Interviewer: The target is a type II toxin-antitoxin system MqsA family antitoxin from the Bacteroidota/Chlorobiota group.

Target sequence: MMKKFEYCFLCSGVLVGQQVTKIQTWKGELVGIIENVPAWVCNQCGERYYDAPTLEKIDVLLSKREQPKKNLIVPAYEF

Starting nanobody: DVQLVESGGGLVHPGGSLRLSCAASGRTSSLYATGWFRQAPGKDREFVAAINLRSGSAYYADSVQGRFTISRDNDKNSVYLQMNSLKPEDTAVYYCAAKRGGRGGGGRGKIAYWGRGTQVTVSS

Every structure and effect discussed here comes from computer prediction, not from measurement.

With residues numbered sequentially along each chain, the first round changes the nanobody's Tyr59 to Leu, in CDR2. What happens?

Designer: It is expected to enhance affinity, so Leu59 enters the parent sequence. The tyrosine lies against the target's Glu6, Leu15, Trp40 and Tyr49. Leucine keeps the last two and trades the others for Phe5, Phe9 and Asp51. A few contacts elsewhere disappear, but a compact nonpolar side chain seems to suit this cluster of aromatic rings.

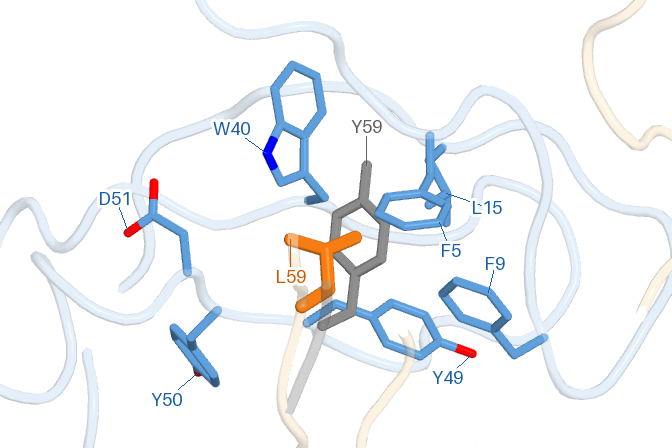
Tyr59 to Leu near Phe5, Phe9, Trp40 and Tyr49, with the old side chain gray, the new one orange and target residues blue. The close-ups each come from a single predicted structure, whose polar contacts are dashed; only those that persist from model to model count as bonds in the text.

Interviewer: What about Leu59 to Arg at the same position?

Designer: The nanobody becomes far less likely to bind, by the model, and leucine stays. No reliable binding arrangement emerges, so there are no new contacts to inspect. Plausibly, a long charged side chain is hard to bury among the target's aromatic rings.

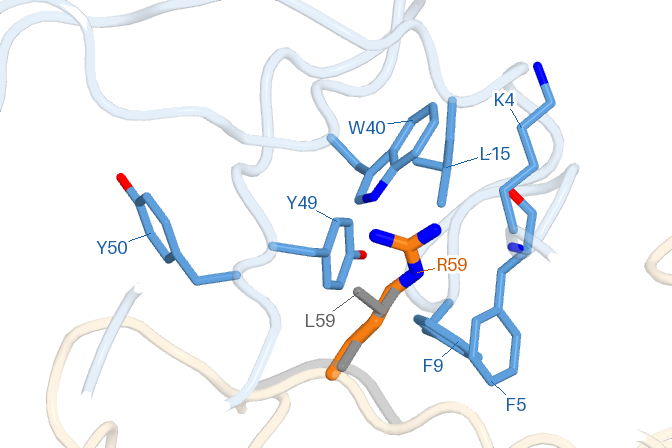
Leu59 to Arg, laid onto the earlier design's pose, near the target's Phe5, Phe9, Trp40 and Tyr49.

Interviewer: How does Gly106 to Glu fare, in CDR3?

Designer: Predicted affinity is about the same, and the substitution is not kept. Glycine only grazes the target's Glu6 and Tyr7. Glutamate rests against Tyr7, while the nanobody's Leu59 loses touch with target Phe9, so the gain and loss may cancel.

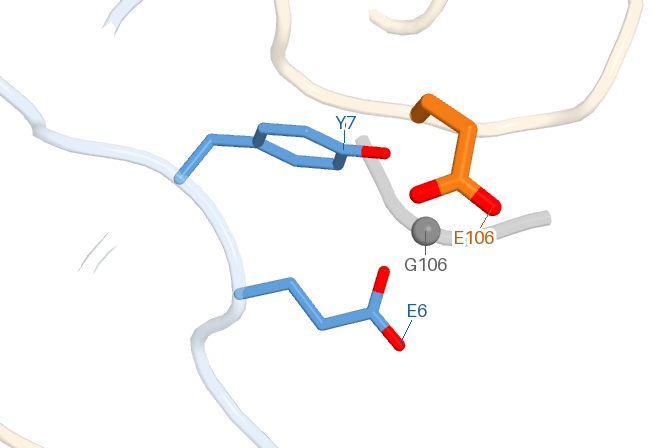
Gly106 to Glu, with the target's Glu6 and Tyr7.

Interviewer: And Ala112 to Asp, also in CDR3?

Designer: It performs on a par with the parent sequence in silico, and alanine remains. Neither side chain makes lasting contact with the target, so the new charge apparently has nothing to act on.

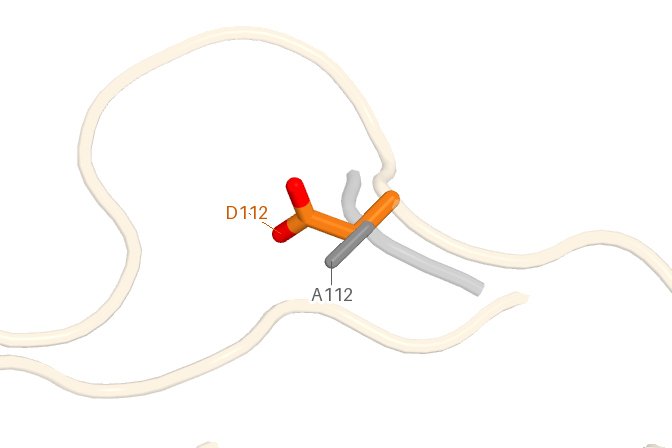
Ala112 to Asp, with no target residue close enough to be drawn.

Interviewer: The next round combines Asn52 to Glu in CDR2 with Lys99 to Phe in CDR3. What is the result?

Designer: The pair outperforms the parent sequence in silico, and both are carried forward. Asn52 touches the target's Phe5, whereas Glu52 lies against both Phe5 and Lys4, whose positive charge may favor an acidic neighbor. Phe99 gives up lysine's hydrogen bond to the backbone of target Cys8 but stays against Phe9, now pairing two aromatic side chains. Nearby, the nanobody's Ala33 picks up target Phe5 as its Tyr32 lets go, and its Phe37 loses target Leu10. Neither substitution can be credited alone.

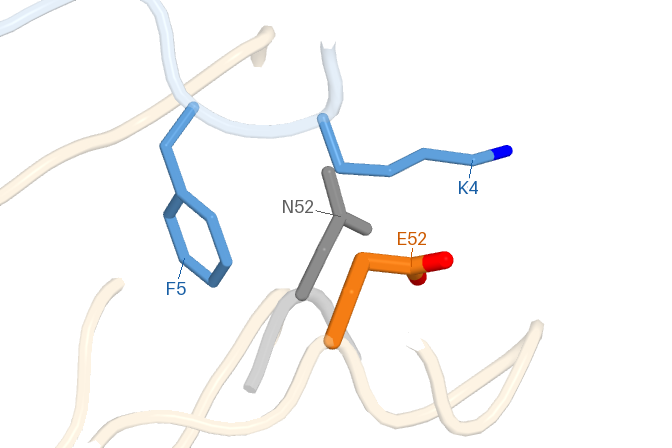
Asn52 to Glu, with the target's Lys4 and Phe5.

Interviewer: What does Ser55 to Glu do in CDR2?

Designer: This one is expected to reduce affinity, so serine stays. Serine hardly reaches the target's Lys4, and glutamate forms a salt bridge with it. However, the nanobody's Glu52 loses that lysine, and its Ala33 and Ala50 lose target Phe5. Despite some new contacts elsewhere, the bridge may come at the cost of a closer fit around Phe5.

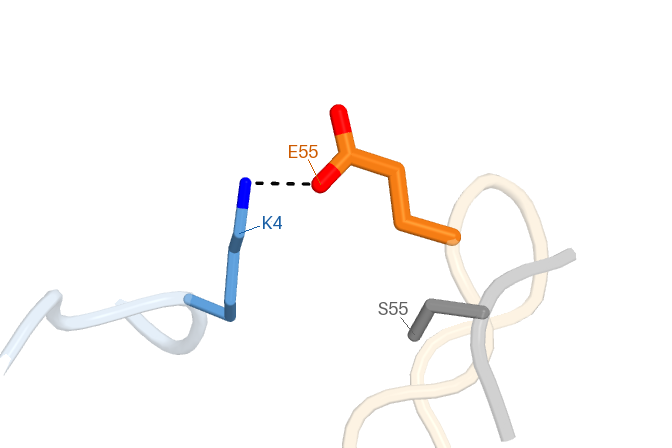
Ser55 to Glu, with the target's Lys4.

Interviewer: Still in CDR2, what comes of Ala50 to Leu?

Designer: It underperforms by a wide margin in silico and is dropped. Alanine fits against the target's Phe5 and Phe9, while leucine retains only Phe9. Contacts shift around it: among other changes, the nanobody's Ala33 loses target Phe5, and its Tyr32 loses a hydrogen bond to the backbone of target Lys4. The space is probably too tight for a larger side chain.

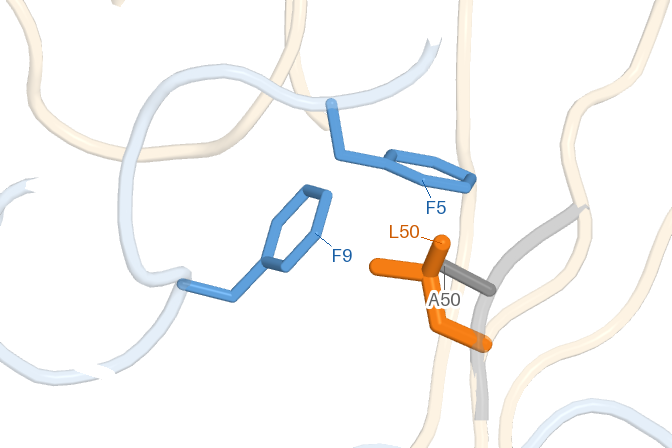
Ala50 to Leu, with the target's Phe5 and Phe9.

Interviewer: Now take Tyr32 to Gln in CDR1 together with Lys110 to Phe in CDR3.

Designer: By the model, that design is much less likely to bind, and neither substitution is kept. Glutamine fails to replace tyrosine's hydrogen bond to the backbone of target Lys4, and position 110 has no stable target contact before or after. The nanobody's Ala33, Ala50 and Glu52 also lose contacts with target Phe5 or Lys4. Losing the tyrosine is a plausible cause, but Phe110 could contribute indirectly.

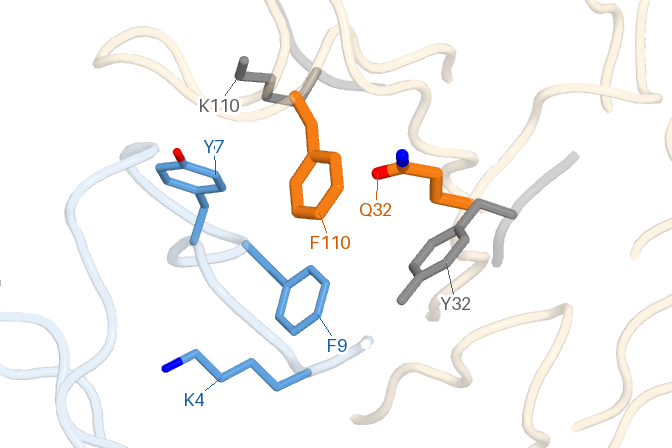
Tyr32 to Gln and Lys110 to Phe, with the target's Lys4, Tyr7 and Phe9.

Interviewer: What if Glu52 to Asn and Leu59 to Tyr restore two starting residues?

Designer: Together they are expected to reduce affinity sharply, so the parent sequence stands. They remove a glutamate lying against target Lys4 and Phe5 and a leucine set in the aromatic cluster, and the model finds no dependable placement. The result differs from the starting nanobody only by Phe99, which suggests that this phenylalanine cannot support the interface without the CDR2 changes.

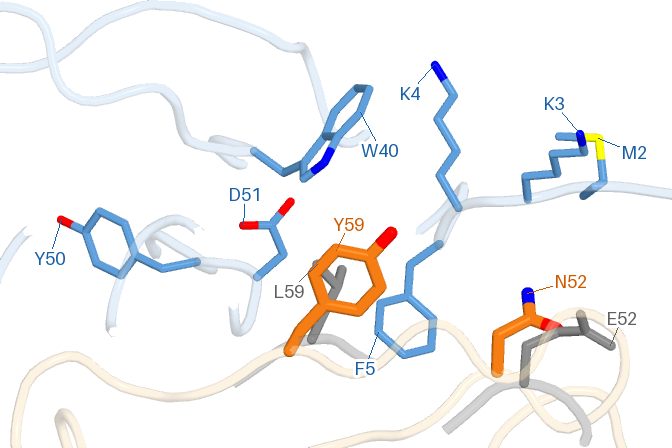
Glu52 to Asn and Leu59 to Tyr, with the target's Lys4, Phe5, Trp40 and Asp51.

Interviewer: And Ser57 to Thr in CDR2, paired with Leu59 to Tyr?

Designer: This pair heavily underperforms in silico and is discarded. In the parent sequence, Ser57 touches the target's Lys4 and Leu59 sits among its rings, but the variant's position is too uncertain to read contacts from. Tyr59 is the likelier cause, given the first round and the previous one, though threonine's own effect is unknown.

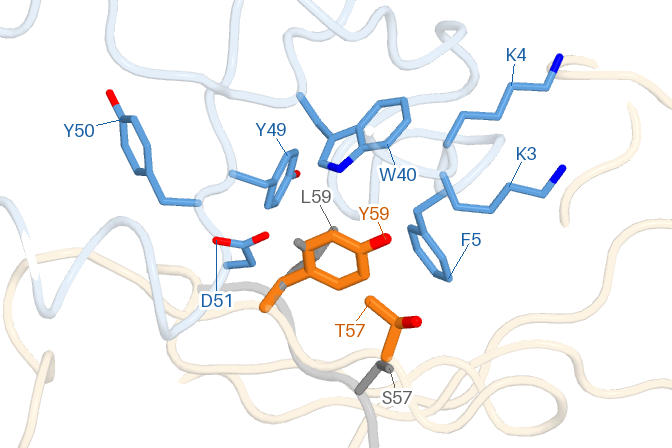
Ser57 to Thr and Leu59 to Tyr, with the target's Lys4, Phe5, Trp40 and Tyr49.

Interviewer: How about Ser57 to Leu on its own?

Designer: The model rates it less likely to bind, and it is not adopted. Leucine keeps serine's contact with target Lys4 and adds Phe5. The nanobody's Phe37 regains target Leu10, but its Glu52 loses Lys4. Greasy bulk alone seems insufficient here, and it may crowd the neighboring glutamate.

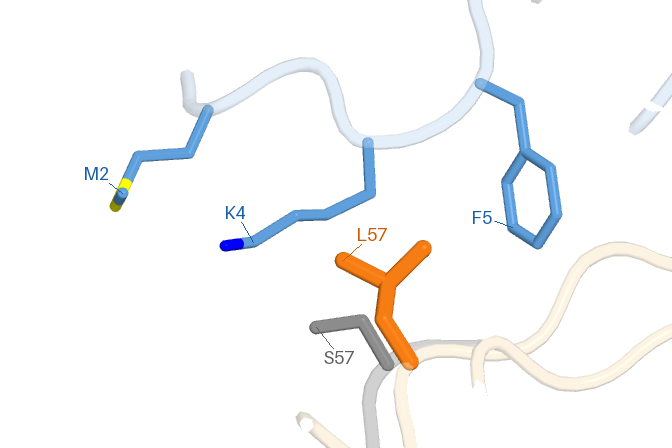
Ser57 to Leu, with the target's Met2, Lys4 and Phe5.

Interviewer: What does Ser57 to Tyr give?

Designer: Tyrosine is expected to enhance affinity and joins the parent sequence. Where serine touches only the target's Lys4, tyrosine lies against Lys4, Phe5 and Asp51 and forms hydrogen bonds with Trp40 and Asp51. The nanobody's Glu52 keeps its contacts. The likely advantage over leucine is a flat ring for packing, tipped with a hydroxyl that reaches polar partners.

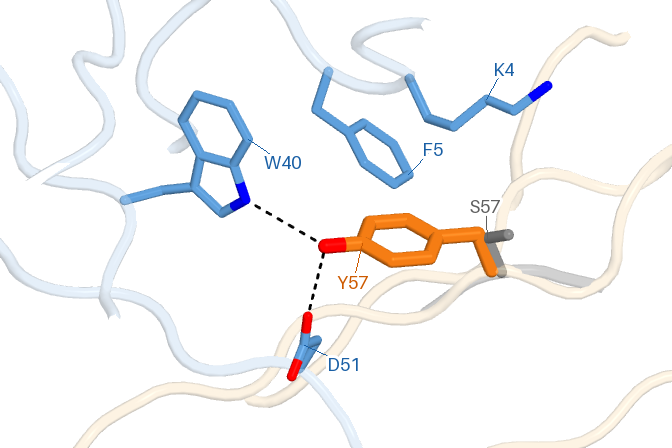
Ser57 to Tyr, with the target's Lys4, Phe5, Trp40 and Asp51.

Interviewer: With Tyr57 in place, what does Ser55 to Glu do?

Designer: This time expected affinity is essentially unchanged, and serine is retained. Glutamate again forms a salt bridge with target Lys4, but the surrounding contacts survive, perhaps because Tyr57 steadies them. In neither setting does the bridge bring a predicted benefit, possibly because pairing the charges barely repays the cost of taking them from water.

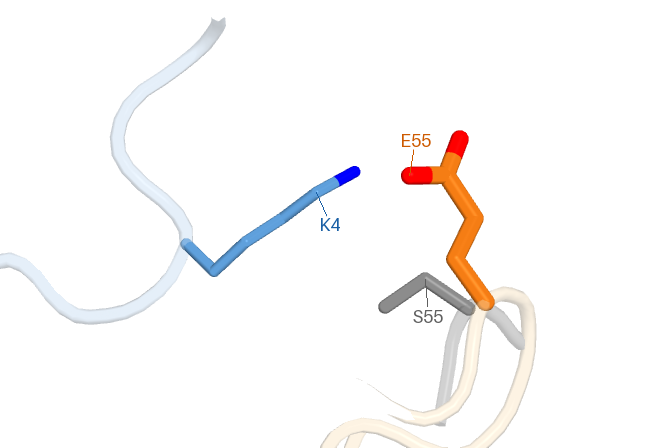
Ser55 to Glu, with the target's Lys4.

Interviewer: What about Arg100 to Ser, in CDR3?

Designer: The design is about as likely to bind as before, by the model, so arginine stays. Neither residue holds a consistent contact with the target, which suggests that this positive charge matters little to the interface.

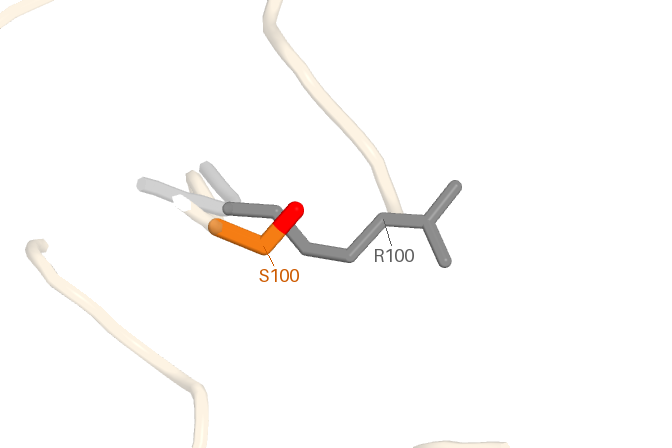
Arg100 to Ser, with no target residue near enough to be drawn.

Interviewer: And Ala112 to Glu?

Designer: In silico it comes out level with the parent sequence, which is left as it is. Like alanine and aspartate at this position, glutamate finds no regular partner on the target, despite its longer reach.

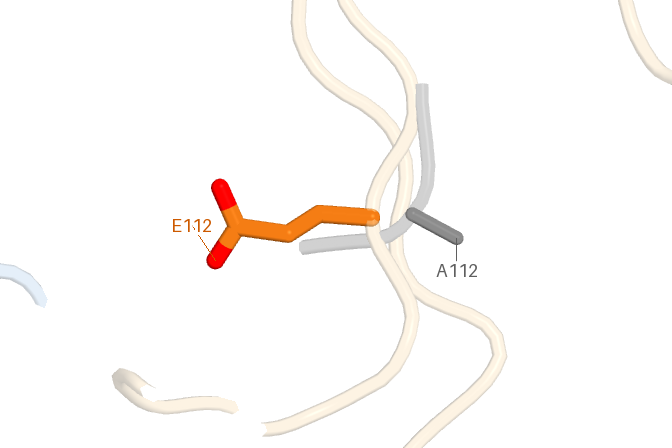
Ala112 to Glu, with no target residue within drawing range.

Interviewer: What follows from Ser55 to Gly together with Tyr57 to Ser?

Designer: The combination is expected to reduce affinity and is not kept. Gly55 loses serine's faint touch on target Lys4. Ser57 keeps only Lys4, giving up Phe5 and the hydrogen bonds to Trp40 and Asp51. The nanobody's Ala33, Ala50 and Glu52 lose contacts too, though its Tyr32 and Phe37 gain some. Since tyrosine alone outperforms serine at 57, its removal probably explains much of this, while glycine's share is unclear.

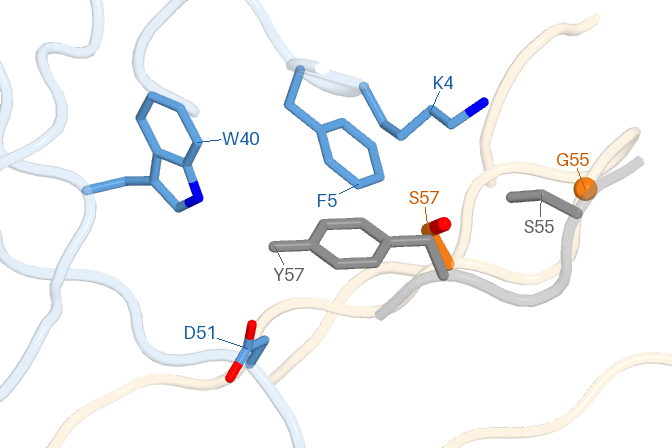
Ser55 to Gly and Tyr57 to Ser, with the target's Lys4, Phe5, Trp40 and Asp51.

Interviewer: Which design is best overall?

Designer: The one carrying Asn52 to Glu, Ser57 to Tyr, Tyr59 to Leu and Lys99 to Phe. It far outperforms the starting nanobody in silico, and its interface is predicted with confidence.

Final sequence: DVQLVESGGGLVHPGGSLRLSCAASGRTSSLYATGWFRQAPGKDREFVAAIELRSGYALYADSVQGRFTISRDNDKNSVYLQMNSLKPEDTAVYYCAAFRGGRGGGGRGKIAYWGRGTQVTVSS

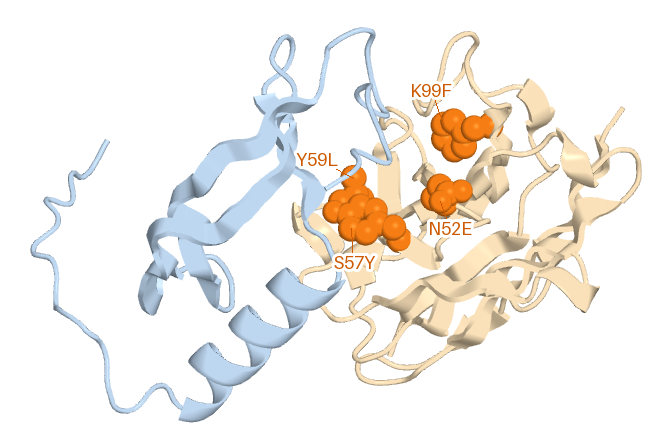
The whole final complex, with the target pale blue, the nanobody pale orange and side chains that differ from the start as orange spheres.

Interviewer: So what does this target want from a binder?

Designer: The predictions favor a close fit around its Phe5, Phe9, Trp40 and Tyr49. On the nanobody, that means a compact hydrophobic leucine at 59, a small alanine at 50, and a tyrosine at 57 that both packs and hydrogen bonds to target Trp40 and Asp51. Glu52 against target Lys4 and Phe5 and Phe99 against target Phe9 are favored as a pair, and Tyr32 looks worth keeping for its bond to the target's backbone.

The framework contributes too, though no substitution probes it. Its Phe37 and Phe47 meet target Phe9, its Tyr60 makes a backbone hydrogen bond with target Tyr50, and its Asp62 forms a salt bridge with target Lys22.

Acidic residues at nanobody positions 106 and 112, or serine at 100, make little predicted difference. The predictions argue against arginine or tyrosine at 59, extra bulk at 50, leucine at 57, and adding a salt bridge from 55 at the expense of the packing around target Phe5.